Side-chain requirements of a minibinder against a bacterial RES domain-containing protein

The surface that the binder covers on its target, a bacterial RES domain-containing protein, is assembled from loops, helices and strands. It is rich in lysine and arginine, with glutamates and a few aromatic and aliphatic side chains among them. The binder is a helical miniprotein of 73 residues.

Target sequence: MQVWRLSKRKYALTAFSGEGTQKVGGRWTPVGFRAVYTSSSLALAALELLVHASKEEIGKGFVAVSAEVPNHLQIDEISLDPLPDNWRETPAPIILSSFGQEWLASGQTAVLSIPSAVIPAERNFLLNPQHPQFAKIAINQPEPFTFDSRLDEN

Starting binder sequence: MSYTLKQVRDVAKEVLEDNGHAEVFPFYDESDYKEFRRKAAEQYKAEGGKRPYKDVAKETIEYVIFAEEAGAQ

Backbone model:
């Protein structure tokens, strides 16, 4: 299975370290925990970034980094059913970070499937860079990525 | 209350150096510093000016830098 992460070019070498989420947290993980946020497709990764990007940022250099998750690795999943009604809000309800924290603390899998707050019918994937099986995930070479210029309009 | 773009740049450099990321500083540009300035001013206003602007600005700039690297929102 292939997963995708868009990163600004300045972070290309550390795109899969999880250091940023350790410093500031994320929708599904609290401060102090490393997790790498990826998407099921490059198109979803682009949309996840685009909903927060300014016009100035859209015109900047990005890299697309894909990774190969071996088919035999077990993937845990968060379904829609246990989520609060407001789970798609920005900023995220704090309770969401408890789901990722419990997954990280369990140590059961290197990969967690989560619903996208942007496209709820699609999945994003959290990677635990400190899990023993993370080393089995092959991180591909970063490739230049540029948003279509029509996304910089209006 | 706001910093100049030069003051914001100096704070961003300090934050990156203090966190072992001096090598990424050259990739920051004027549009980044404008965003940092805007968000620092917004946060200072939201807090009601109860802390020195210097402290609010540094904390805000640090947060934005690492949230940007995290890509996790």
């Amino acid at each position: 299975m292939q997963v995708w992460r868009l990163s600004k070019r300045k972070y290309a070498l550390t795109a899969f370290s999880g250091e940023g989420t350790q410093k500031v947290g994320g929708r599904w993980t609290p401060v102090g925990f490393r997790a790498v946020y990826t998407s099921s497709s490059l198109a979803l990764a682009a949309l996840e970034l685009l909903v927060h990007a300014s016009k100035e940022e859209i015109g900047k250099g990005f890299v697309a980094v894909s990774a190969e998750v071996p088919n035999h690795l077990q993937i845990d999943e968060i379904s829609l059913d246990p989520l609060p009604d407001n789970w798609r809000e920005t900023p995220a309800p704090i309770i969401l970070s408890s789901f990722g924290q419990e997954w990280l603390a369990s140590g059961q899998t290197a990969v967690l499937s989560i619903p996208s707050a942007v496209i709820p019918a699609e999945r994003n994937f959290l990677l635990n860079p400190q899990h023993p099986q993370f080393a089995k995930i092959a991180i591909n070479q970063p490739e230049p990525f540029t948003f279509d210029s029509r996304l910089d309009e209006n | 209350m706001s910093y100049t773009l030069k003051q914001v740049r100096d704070v961003a450099k300090e934050v990156l150096e203090d966190n072992g990321h001096a090598e990424v500083f050259p990739f920051y540009d004027e549009s980044d510093y404008k965003e940092f300035r805007r968000k620092a001013a917004e946060q200072y206003k939201a807090e009601g000016g109860k802390r020195p602007y210097k402290d609010v600005a540094k904390e805000t700039i640090e947060y934005v830098i690492f949230a940007e690297e995290a890509g996790a929102q």

All structures and binding outcomes described here are computational predictions, not measurements. Each mutation is made in the binder and judged against the current lead, the best design up to that point.

1. The predicted affinity conferred by E68->D trails that of the starting design, which remains the current lead. In helix 4, E68 forms salt bridges with target K8 and K10, although it lies near target E57. The aspartate variant cannot be placed reliably, so its contacts are unknown. Since the charge is preserved, the shorter reach is the likely fault.

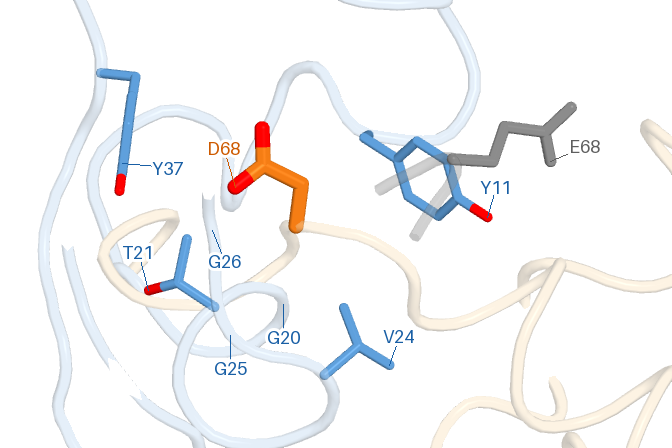
E68->D laid onto the earlier pose near target Y11, V24 and Y37, with the old side chain gray, the new one orange and target residues blue. These views use one predicted model apiece and draw its polar contacts as dashes; the text follows the consensus of the predictions, so the two can differ.

2. Seemingly, the E35->K variant's modelled affinity is far higher than that of the current lead. In helix 3, E35 places a negative charge beside target E57, whereas lysine rests against that glutamate and forms a salt bridge. Turning repulsion into attraction probably outweighs the new proximity to the positive target K8. The mutation is carried forward.

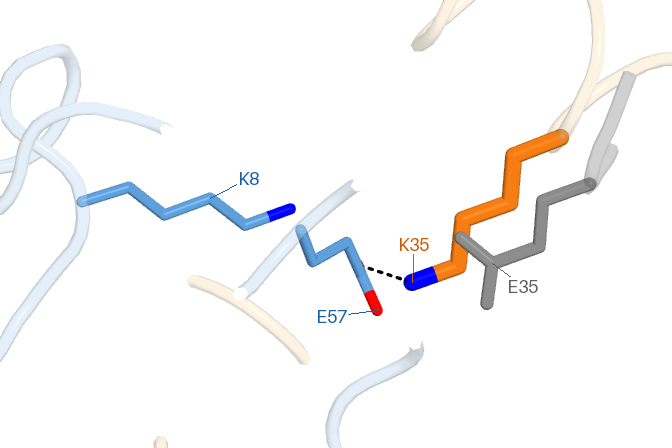
E35->K with target K8 and E57.

3. Against the current lead, D29->N is predicted to give a far poorer binder. The loop residue D29 pairs with target K60, and no dependable bound arrangement emerges for the variant. Asparagine is similar in size but uncharged, which suggests that the charge matters here.

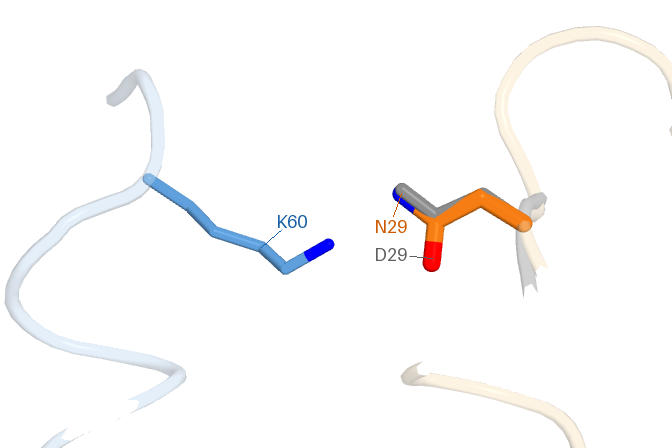
D29->N laid onto the earlier pose, with target K60.

4. Relative to the current lead, G71->M makes the computed interaction weaker. Glycine only grazes target R5 and Y37, while methionine lies against target K8 and L49. Despite this and some gains elsewhere, binder A72 loses its backbone hydrogen bond to target R27, and binder S31 leaves target E56. Accommodating the side chain may shift the binder's tail.

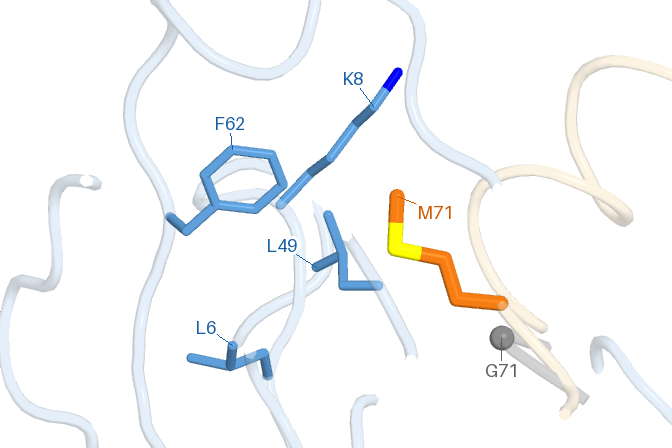
G71->M with target L6, K8, L49 and F62.

5. In a word, the prediction for H21->Y is worse. In helix 2, H21 touches target E19 and hydrogen-bonds to it. Tyrosine keeps both interactions and also reaches target T14, though binder F66 loses contact with target E19. These contacts do not clearly explain the decline.

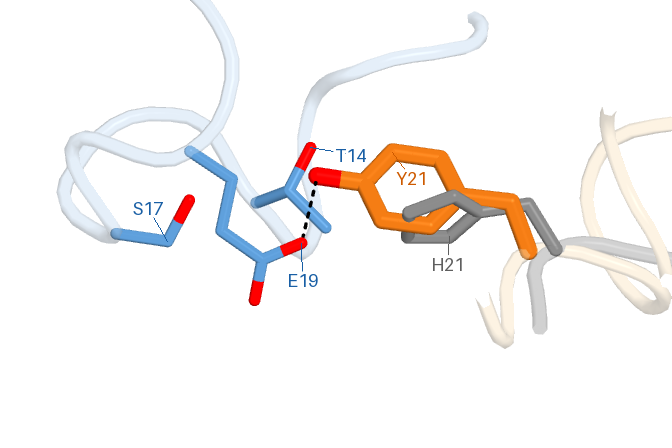
H21->Y with target T14, S17 and E19.

6. Introduced into the binder, A72->G compromises the expected affinity. Alanine sits against target Y37 and shares a backbone hydrogen bond with target R27; glycine bonds to target H52 instead. The links from binder Q73 to target R27 and binder D29 to target K60 also disappear. A more flexible tail may settle less favorably.

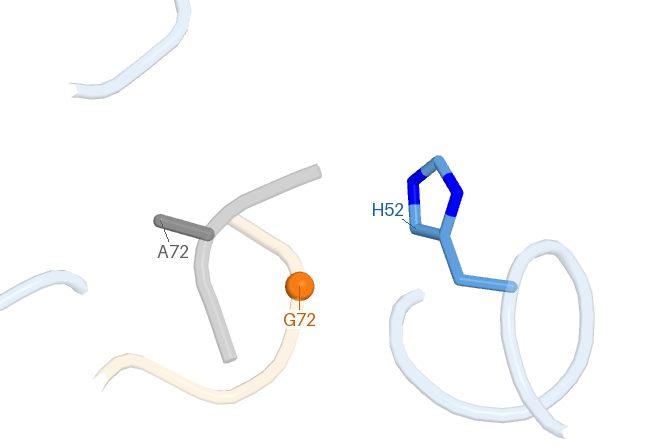
A72->G with target H52, the old binder laid onto the new pose.

7. The modelled affinity conferred by A72->Q falls below that of the current lead. Glutamine gives up alanine's contacts and merely brushes target E48 and H52, while binder Q73 loses its hold on target R27 and H52. The longer, polar side chain apparently fits this site poorly, and alanine stays.

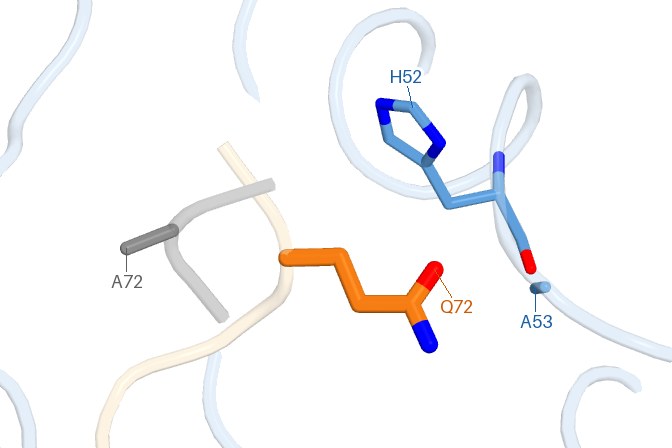
A72->Q with target H52 and A53, the old binder laid onto the new pose.

8. The E68->W variant's computed affinity appears far lower than that of the current lead. In the lead, E68 forms a salt bridge with target K8 and both touches and hydrogen-bonds to target Y11. Tryptophan spreads across target K8, Y11, L49, E57 and F62 and bonds to E57, but loses both original polar links. Broader contact seems unable to compensate for them.

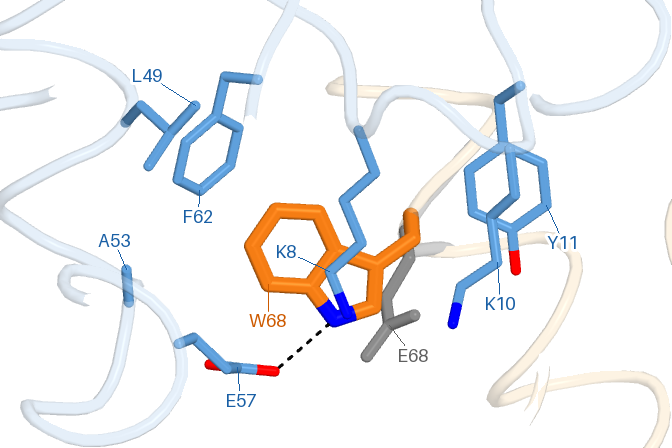
E68->W with target K8, Y11, L49, E57 and F62.

9. Against the current lead, E69->M is predicted to yield a better binder. Methionine keeps this helix 4 position's backbone bond to target R5 and contact with target Y11, while surrendering hydrogen bonds to target T14 and G20. Binder H21 gains contact with target T14, and binder V24 with target K10 and Y11. A nonpolar side chain is plausibly cheaper to bury here than a carboxylate. The mutation joins the lead.

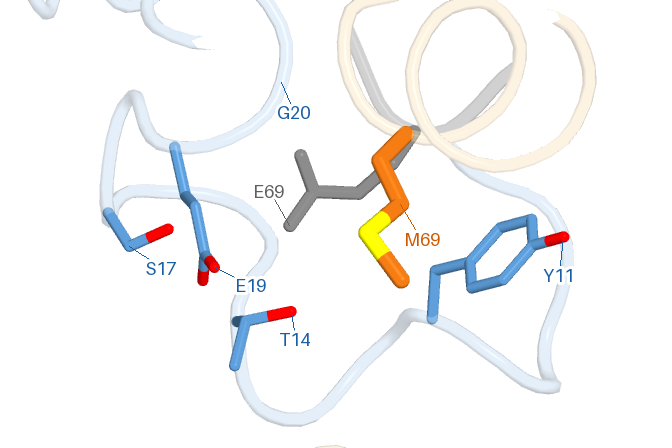
E69->M with target Y11, T14, E19 and G20.

10. Relative to the current lead, E68->A makes the predicted interaction much weaker. Alanine still touches target Y11, but can neither hydrogen-bond to it nor reach target K8. Nonpolar contact alone therefore seems insufficient at this position.

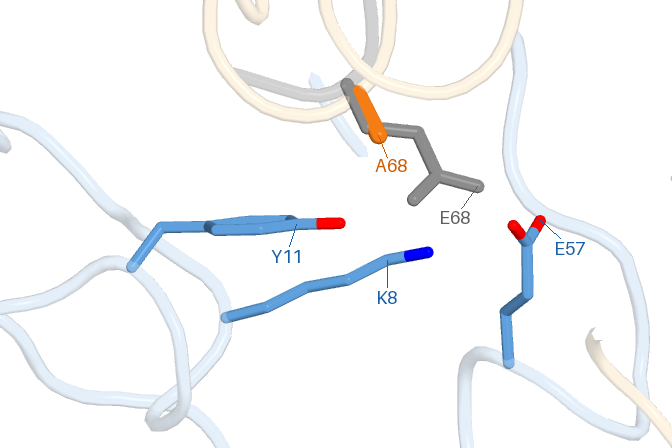
E68->A with target K8, Y11 and E57.

11. Summed up in a word, the computed effect of G71->Y is neutral. Where glycine makes almost no contact, tyrosine leans on target K8 and L49. Binder Q73 trades target H52 for Y37, E48 and N124, and binder A72 loses its bond to target R27. Gains and losses may cancel, and glycine is retained.

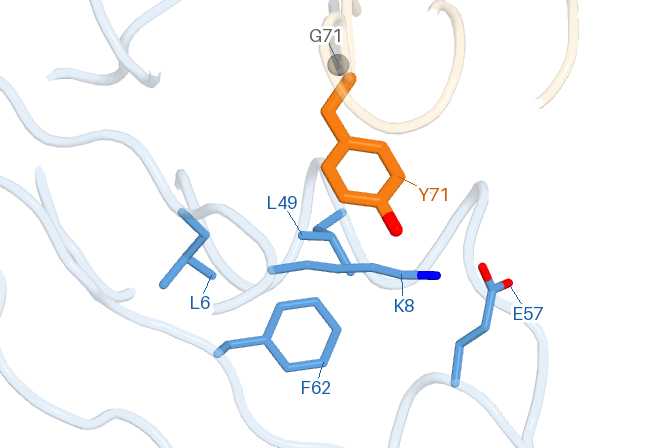
G71->Y with target L6, K8, L49 and F62.

12. Introduced into the binder, A22->E roughly conserves the predicted affinity. Neither residue at this helix 2 position makes lasting contact with the target, which probably explains the tolerance. The lead is unchanged.

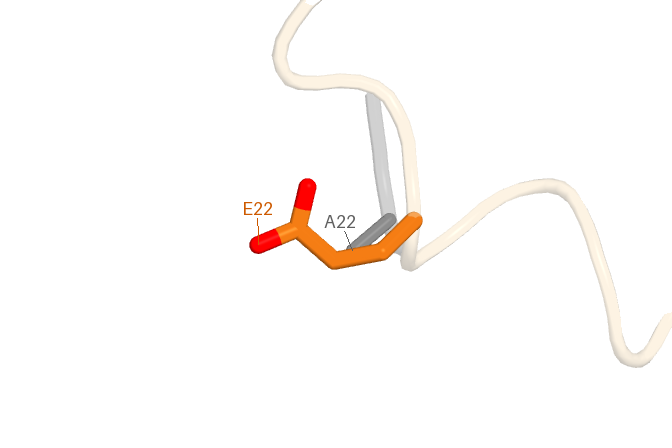
A22->E, with no target residue close enough to be drawn.

13. The expected affinity conferred by E68->Q about equals that of the current lead. Glutamine loses the salt bridge but still touches target K8 and Y11, keeps the hydrogen bond to Y11, and brings no negative charge near target E57. Read alongside aspartate, tryptophan and alanine, this suggests that length and a hydrogen-bonding tip matter more than charge. The lead keeps glutamate.

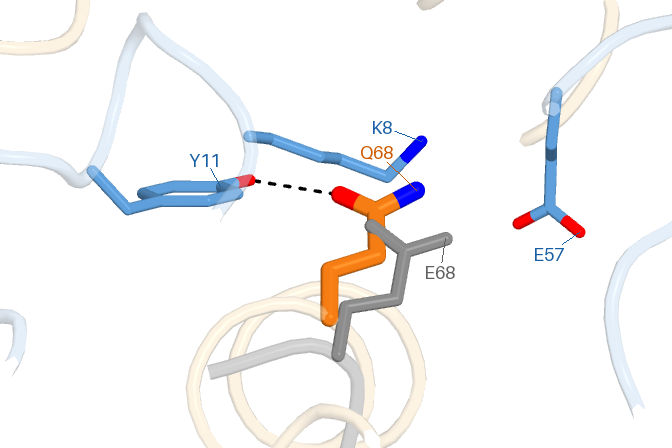
E68->Q with target K8, Y11 and E57.

14. Seemingly, the A70->G variant's modelled affinity is about the same as that of the current lead. The backbone bond to target R5 survives, while contacts with target G20 and T21 vanish with the methyl group. Binder A72 again loses target R27, but new contacts, including binder S31 with target E56 and binder Q73 with target Y37, may compensate. Alanine is kept.

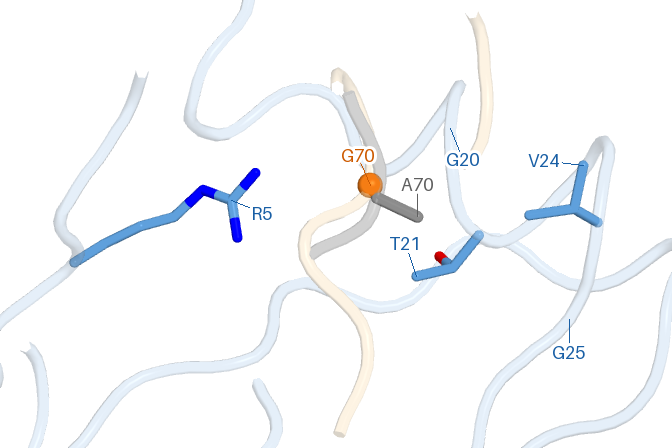
A70->G with target R5, G20 and T21.

15. Against the current lead, F27->E is predicted to produce a better binder. Both side chains lie against target K10 from helix 2. Glutamate plausibly suits this basic loop better, although no salt bridge is seen. The tail also rearranges, which leaves the cause uncertain: binder A72 exchanges target R27 and Y37 for E48 and L49, and binder Q73 meets target G26. The mutation is carried forward.

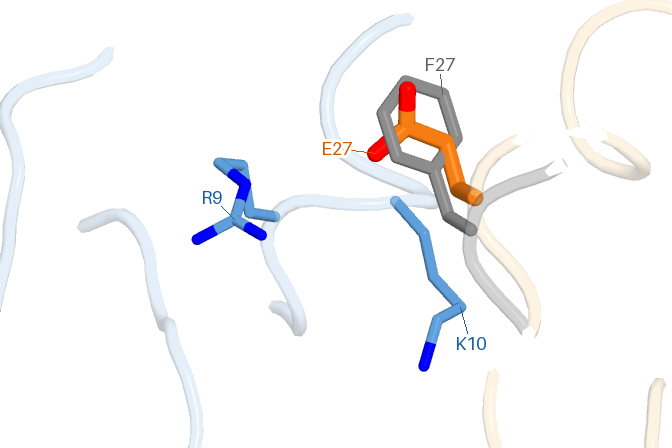
F27->E with target R9 and K10.

16. Relative to the current lead, K35->G makes the computed interaction weaker. Glycine has no persistent target contact, so the salt bridge to target E57 is gone, and binder Y28 no longer rests against target Y11. The lost charge pair is the likely cause, and glycine may also loosen helix 3. Lysine stays.

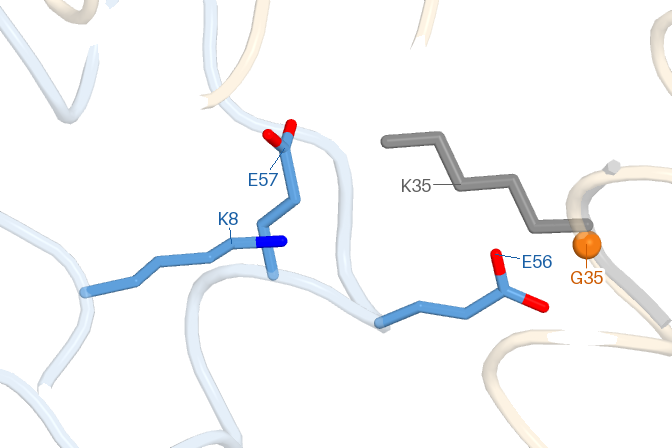
K35->G with target K8, E56 and E57.

The best design of the series carries F27->E + E35->K + E69->M and is predicted to bind far better than the starting design.

Final binder sequence: MSYTLKQVRDVAKEVLEDNGHAEVFPEYDESDYKKFRRKAAEQYKAEGGKRPYKDVAKETIEYVIFAEMAGAQ

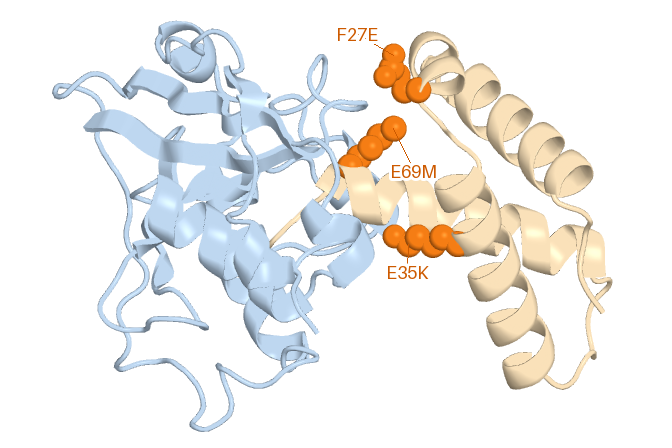
The whole final complex, with the target pale blue, the binder pale orange and the side chains that differ from the start as orange spheres.

The predictions favor a binder that matches this target's charges locally: lysine at position 35 opposite target E57, aspartate at 29 opposite target K60, and glutamate at 27 beside target K10. Around target Y11, they favor a side chain of glutamate or glutamine length with a polar tip at binder position 68, and methionine over glutamate at 69. Histidine is preferred to tyrosine at binder position 21, and alanine to glycine or glutamine at 72. Binder Y28, D32, Y63 and F66 also line the modelled interface, although their importance is untested, while positions 22 and 70 tolerate the one substitution tried at each.

The predictions argue against an acid or glycine at binder position 35, neutralizing position 29, and shortening or greatly enlarging the side chain at 68. Bulk at 71 adds contacts without any predicted gain in affinity.